# Replacements in a minibinder against a bacterial nucleotidyltransferase

The target is a bacterial nucleotidyltransferase: MMTQRTIVAALNGKRAYMHEQFGVKKLALFGSFAAGTAGKSSDVDLIIEFDRPIGLKFMRLAEYLEKLLGRKVDVLTPDGLKGIRTKTAADSIRKGLKYV

The starting minibinder: SSLSRSAQIFYYLRGGGPGGLPDLDSPEVREALRRSVREDDFSADEYALFLRAVRDFLGADPFDPVYALLAETDDPEVRARIRAARRRVLREAQ

Modelled complex:
């Protein structure tokens, strides 16, 4: 039902809105949906690049994405991800992001 | 396994500079914080979530400059929400 393809389509359908309202420049899937190992209750893991700071609107973006995709969404940025640098997160990035 | 919302906010803030701290010297970051306070109707709970993320992941004093910046709003009802959120986060830290 919810697959990598349906997530990518939903996100692409809202690219202009997310750019205008939240400064979203680039999106990529990572984690189980990007690796093709997602189950029916898997969270959606996204790396988002912004073209401007958005302050507290980050919380509104996260809520918007959860409403759009009908499930929990983890949102990171590339610079934020570098700071945590866990083995699992690093492995997911190396194995291939799925750019939207 | 998902990250908590506080962790996600923390990692977003780190995207403003190396070392994972908000870059409050940046005029663009400061204006984005002010603008988000002006343009959205955040509740005290939402402000508390944000301030908790700053405290939990930056190790900052509860009187940190993020609170001071948000409280610069000239809307007294919004300022009261931000003040209530700060009190809540301070109580939780005890």
């Amino acid at each position: 039902m919810m697959t990598q393809r349906t997530i990518v389509a939903a996100l692409n359908g809202k690219r202009a809105y997310m750019h205008e309202q939240f400064g979203v420049k680039k999106l990529a899937l990572f984690g189980s949906f990007a690796a093709g190992t997602a189950g029916k209750s898997s969270d959606v893991d996204l790396i988002i690049e912004f073209d401007r700071p958005i302050g507290l609107k980050f919380m509104r973006l996260a809520e918007y994405l959860e409403k759009l995709l009908g499930r929990k969404v983890d949102v990171l940025t590339p610079d934020g991800l570098k700071g945590i640098r866990t083995k699992t997160a690093a492995d997911s990035i190396r194995k291939g992001l799925k750019y939207v | 396994s998902s990250l908590s919302r506080s962790a996600q906010i923390f990692y977003y803030l780190r995207g403003g500079g190396p070392g994972g701290l908000p870059d409050l010297d940046s005029p663009e970051v400061r204006e984005a914080l002010r603008r988000s306070v002006r343009e959205d109707d955040f509740s005290a709970d939402e402000y508390a979530l944000f301030l908790r993320a700053v405290r939990d992941f930056l190790g900052a004093d509860p009187f940190d400059p993020v609170y001071a910046l948000l409280a610069e709003t000239d809307d007294p009802e919004v300022r009261a929400r931000i003040r209530a959120a700060r009190r809540r986060v301070l109580r939780e830290a005890q």

Every structure and binding effect described here is computed, not measured.

1. The first mutant makes A32V and E39F in the starting design, where Ala32 rests against target Pro53 and Ile54, and Glu39 forms a salt bridge with target Lys57. Predicted affinity is far lower. No reliable pose emerges, so crowding by valine and loss of the charge pair are only possible explanations.

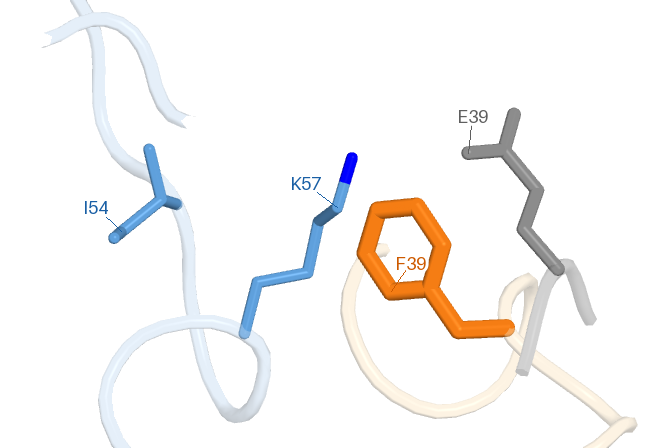
E39F beside target Ile54 and Lys57, with the old side chain gray, the new one orange and target residues blue. These views use one predicted model apiece and draw its polar contacts as dashes; the discussion ignores those that don't recur across predictions.

2. R5S, Q8E, I9A and G15R alter helix 1. Arg5 pairs with target Glu66, Gln8 hydrogen-bonds to target Asp74 and Val75, Ile9 contacts target Phe58 and Met59, and Gly15 grazes target Asp79. The result is a large predicted loss. The binder shifts and none of the new residues holds a contact, suggesting the helix has lost its anchors.

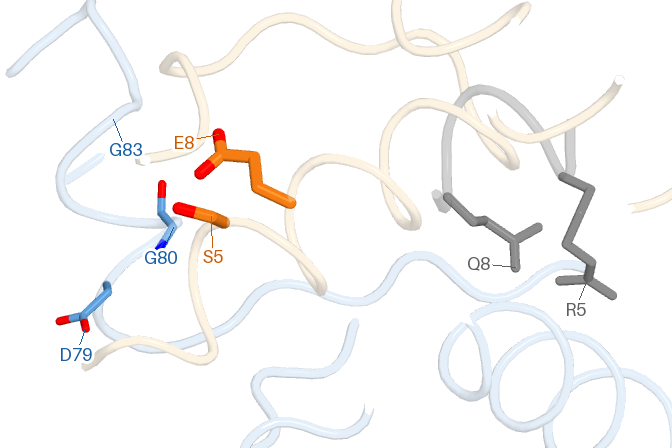
Q8E and R5S with target Asp79, Gly80 and Gly83, the old binder superposed on the new pose.

3. F50L and L70F swap side chains where binder Phe50 lies against target Leu56 and Met59, and binder Leu70 just reaches Leu56. This mutant underperforms badly in silico. Leu50 keeps both partners and Phe70 meets Leu56, but binder Gln8 and Ile9 leave target Phe58. Repacking here may displace helix 1.

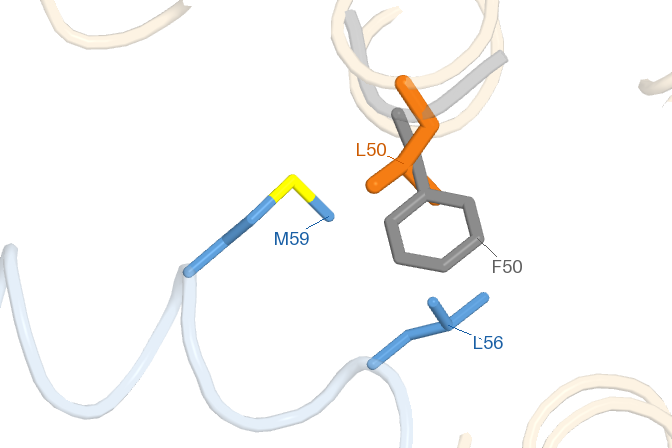
F50L with target Leu56 and Met59.

4. Next come S2V, L3D, R5E and Q8E. Ser2 hydrogen-bonds to target Lys72 and Leu3 leans on target Leu76, while Arg5 and Gln8 engage target Glu66 and Asp74. The set is computed to be strongly unfavorable. The first three positions disengage, and Glu8 sits near both target carboxylates, which probably repel it.

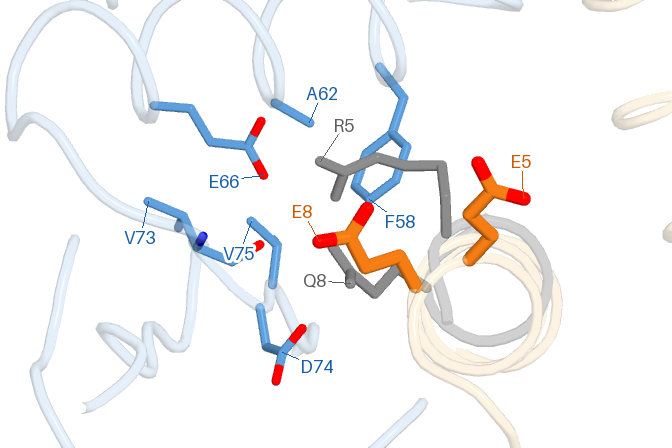
Q8E and R5E with target Phe58, Glu66 and Asp74.

5. I9L, Y11G, E28V and S36M span two helices. Ile9 touches target Phe58 and Met59, Tyr11 covers target Leu76, Gly80 and Ile84, Glu28 meets target Pro53, and Ser36 bonds to the target's Leu56 backbone. Predicted affinity is much lower. The binder cannot be placed with confidence; glycine may loosen helix 1, and methionine lacks serine's hydroxyl.

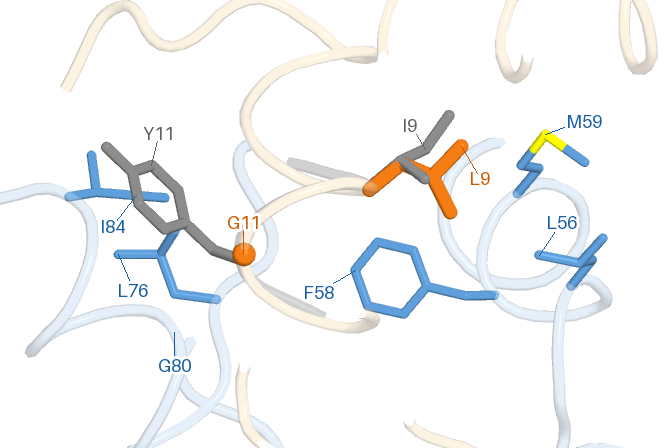
Y11G and I9L with target Phe58, Met59, Leu76 and Ile84.

6. L33Q and S36L replace the leucine over target Gly55 and the serine bonded to the target's Leu56 backbone. A large predicted loss follows. The pose is again uncertain, which fits a need for a small polar residue at binder position 36, though neither mutant isolates it.

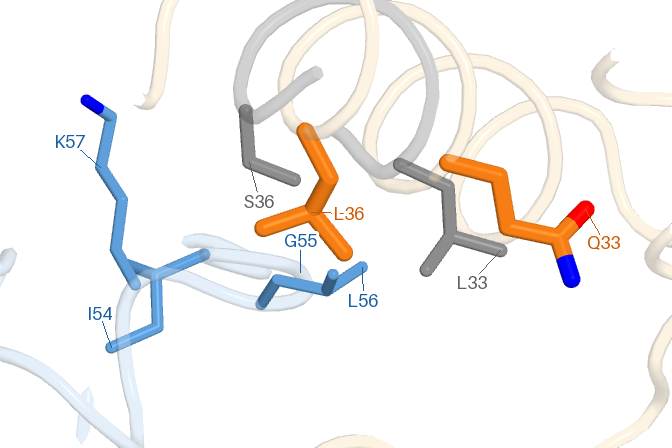
S36L and L33Q, superposed on the earlier pose, with target Gly55, Leu56 and Lys57.

7. S2P and E28R change the serine bonded to target Lys72 and the glutamate beside target Pro53. The pair underperforms in silico. Arg28 still reaches Pro53, but Pro2 has no lasting contact and binder Asp40 loses its salt bridge to target Arg60. The missing polar links may explain the decline.

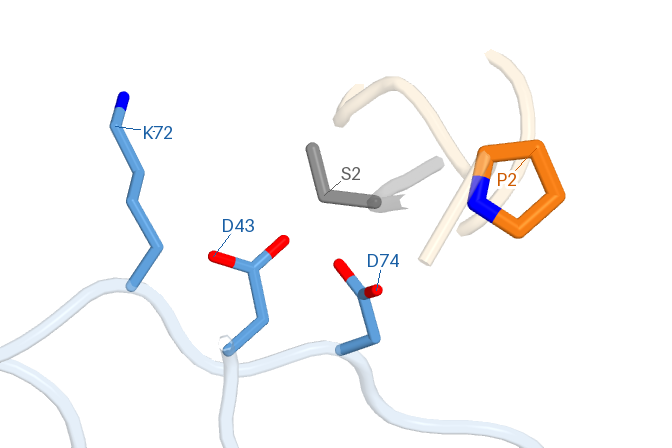
S2P with target Asp43, Lys72 and Asp74.

8. R5Y, V29F, A32W and Y47F all introduce aromatic residues. Arg5 pairs with target Glu66, Val29 and Ala32 adjoin target Pro53, and Tyr47 contacts target Leu56. The combination is computed to be highly unfavorable. There is no dependable pose to inspect, but large rings plausibly overfill the space around Pro53.

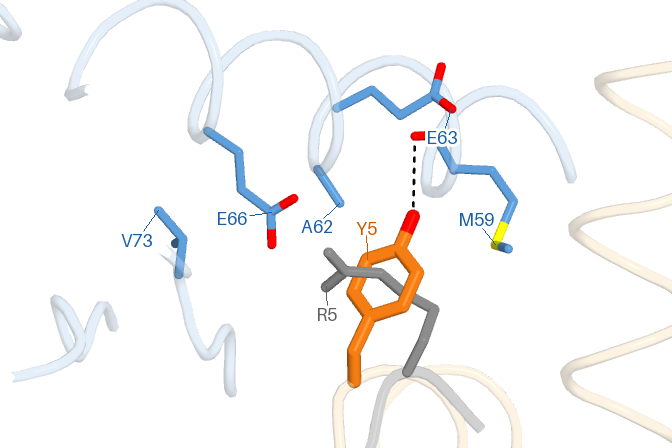
R5Y with target Ala62, Glu63 and Glu66.

9. S2P, L3S, R5S and Q8E replace residues that hold target Lys72, Leu76, Glu66 and Asp74, respectively. Predicted affinity is far lower. Pro2 and Ser3 move toward target Glu66, Ser5 finds no stable partner, and Glu8 lies near Glu66 and Asp74. Repulsion is again a likely contributor.

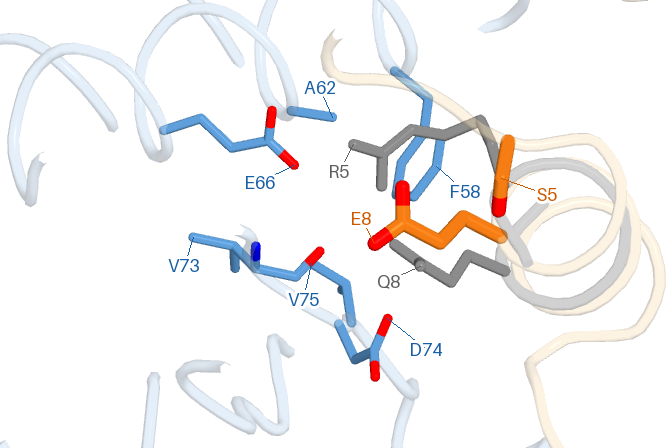
Q8E and R5S with target Phe58, Glu66 and Asp74.

10. S6E changes a serine with no persistent target contact, and L33Y the leucine over target Gly55. This mutant outperforms the start in silico and becomes the current lead. Tyr33 spans target Gly55 and Leu56, while binder Pro18 gains target Pro53 and binder Leu70 gains Leu56, although a few other contacts lapse. The ring's broader coverage is a plausible cause, but Glu6 may contribute.

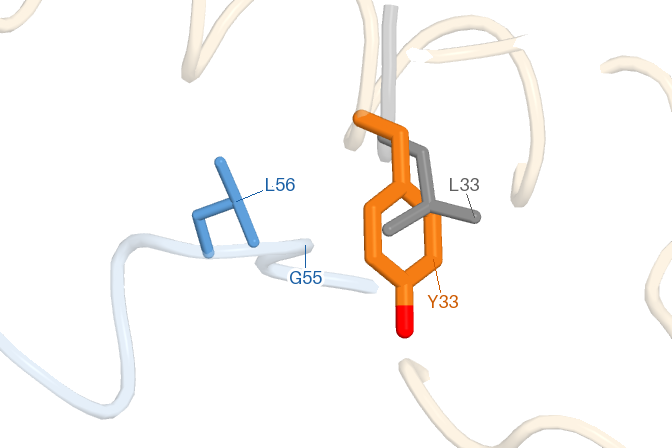
L33Y with target Gly55 and Leu56.

11. Y11S, R14K, G16S and L69I go into the current lead. Tyr11 covers target Leu76, Gly80 and Ile84, Arg14 meets target Gly83, and the other two have no regular target partner. Predicted affinity is higher, so all four carry forward. Ser11 keeps Leu76 and Gly80 and adds hydrogen bonds to target Thr77, side chain and backbone; Lys14 only brushes the surface. Serine probably lets the helix settle closer, though its share is not isolated.

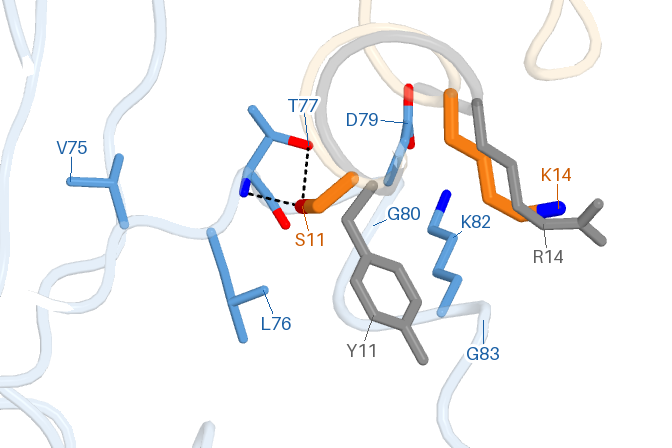
Y11S and R14K with target Leu76, Thr77, Gly80 and Gly83.

12. Y12S and F42E replace two rings. Tyr12 nestles among target Phe50, Ile54 and Phe58 and bonds to the backbone there; Phe42 lies against target Leu56, Met59 and Arg60. The predicted loss is large. No convincing pose remains, consistent with one or both rings supplying essential hydrophobic burial.

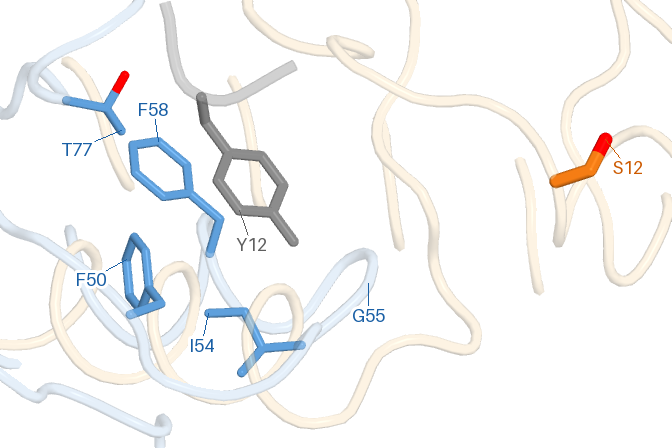
Y12S, superposed on the earlier pose, with target Phe50, Ile54 and Phe58.

13. E28K changes the glutamate beside target Pro53, and F42W the ring against target Leu56, Met59 and Arg60. Predicted affinity is about the same, and the current lead stays. Trp42 adds target Lys57, but binder Asp40 loses its salt bridge to that lysine and Lys28 scarcely reaches Pro53. These effects may cancel.

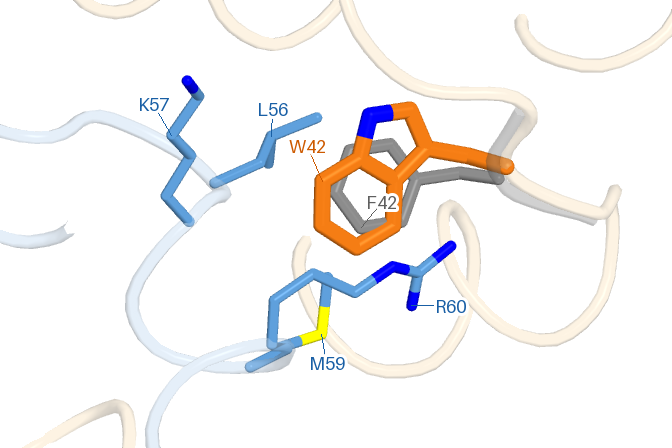
F42W with target Leu56, Lys57, Met59 and Arg60.

14. S2R and A7E replace the serine bonded to target Lys72 and an alanine without a regular contact. The pair is computed to be roughly neutral and is not kept. Arg2 forms a salt bridge with target Asp45 and a backbone hydrogen bond to target Asp74, while binder Leu3 loses its bond to Lys72. This looks like an even trade.

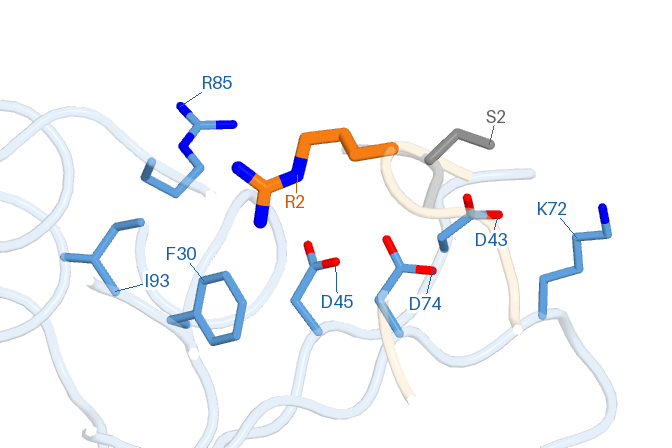
S2R with target Asp45, Lys72 and Asp74.

15. S1N, R5S, Q8H and Y33N come together. Ser1 bonds through its backbone to target Asp45, Arg5 pairs with target Glu66, Gln8 bonds to target Asp74 and Val75, and Tyr33 covers target Gly55 and Leu56. The mutant underperforms by a wide margin in silico. His8 retains glutamine's partners and Asn33 bonds to the Leu56 backbone, but the salt bridge and tyrosine packing disappear, and binder Leu3 and Ile9 lose nonpolar contacts. The new hydrogen bonds apparently cannot compensate.

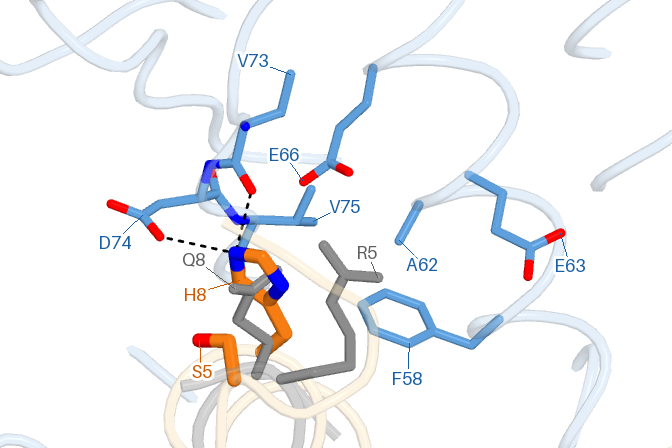
Q8H and R5S with target Phe58, Glu66, Asp74 and Val75.

16. D40G and F50M change the aspartate paired with target Lys57 and Arg60 and the ring against target Leu56 and Met59. Predicted affinity is lower. Gly40 makes a backbone hydrogen bond to Arg60, and Met50 keeps both neighbors. A more flexible loop or a poorer fit by methionine could be responsible.

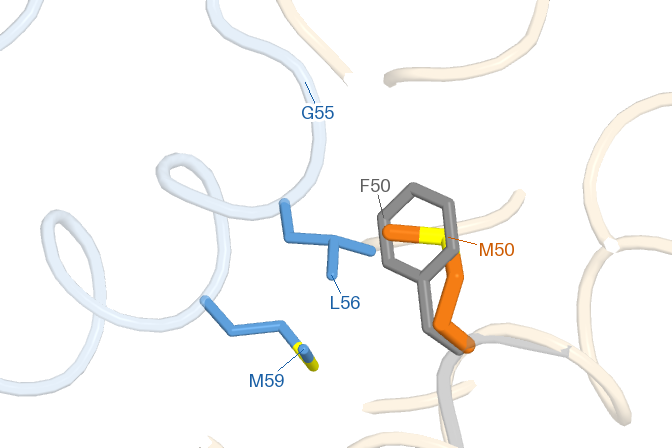
F50M with target Gly55, Leu56 and Met59.

17. D40V replaces the same salt-bridging aspartate, and P62R a loop proline without a stable target contact. Predicted affinity is essentially unchanged, so the current lead stands. Val40 rests against target Lys57 and Arg60, perhaps substituting packing for charge pairing. This suggests that lost salt bridges alone do not explain the previous mutant.

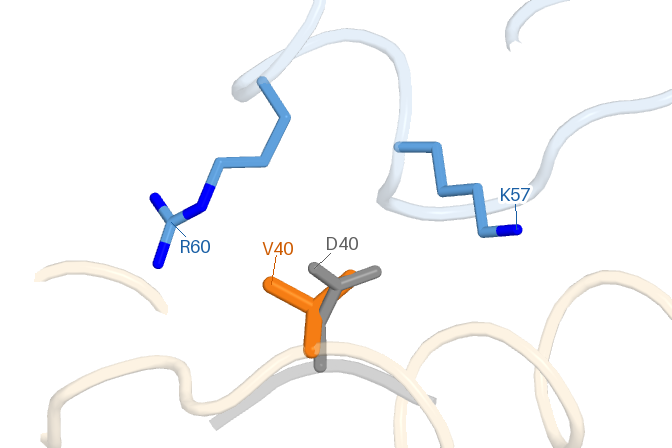
D40V with target Lys57 and Arg60.

The best design overall is mutant 11, which carries S6E, Y11S, R14K, G16S, L33Y and L69I and has higher predicted affinity than the start: SSLSREAQIFSYLKGSGPGGLPDLDSPEVREAYRRSVREDDFSADEYALFLRAVRDFLGADPFDPVYAILAETDDPEVRARIRAARRRVLREAQ

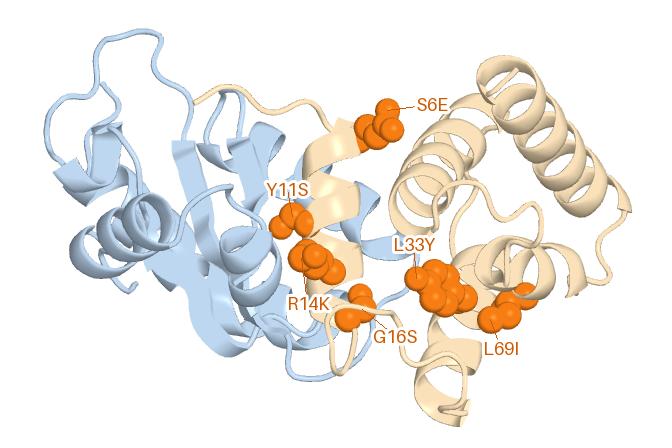
The final complex, with the target pale blue, the binder pale orange and side chains that differ from the start as orange spheres.

The predictions favor a binder that covers the target's Ile54 to Met59 stretch with hydrophobic and aromatic side chains: Ile9, Tyr12, Tyr33, Phe42 and Phe50. Tryptophan appears acceptable at binder position 42, whereas mutants with leucine or methionine at 50 fare worse. Small residues seem suited to the close approaches, with Ser11 at target Thr77, Ala32 at target Pro53 and Ser36 at the target's Leu56 backbone.

Near the binder's N-terminus, the predictions favor Leu3 against target Leu76, a positive Arg5 opposite target Glu66, and a neutral, hydrogen-bonding Gln8 at target Asp74. Binder Glu39, Asp40 and Glu46 complement target Lys57 and Arg60, although position 40 also tolerates valine. The predictions disfavor acidic residues at binder positions 5 and 8, extra bulk at 32 and 36, and removal of the central rings. Because every mutant combines replacements, these preferences for individual positions remain inferences.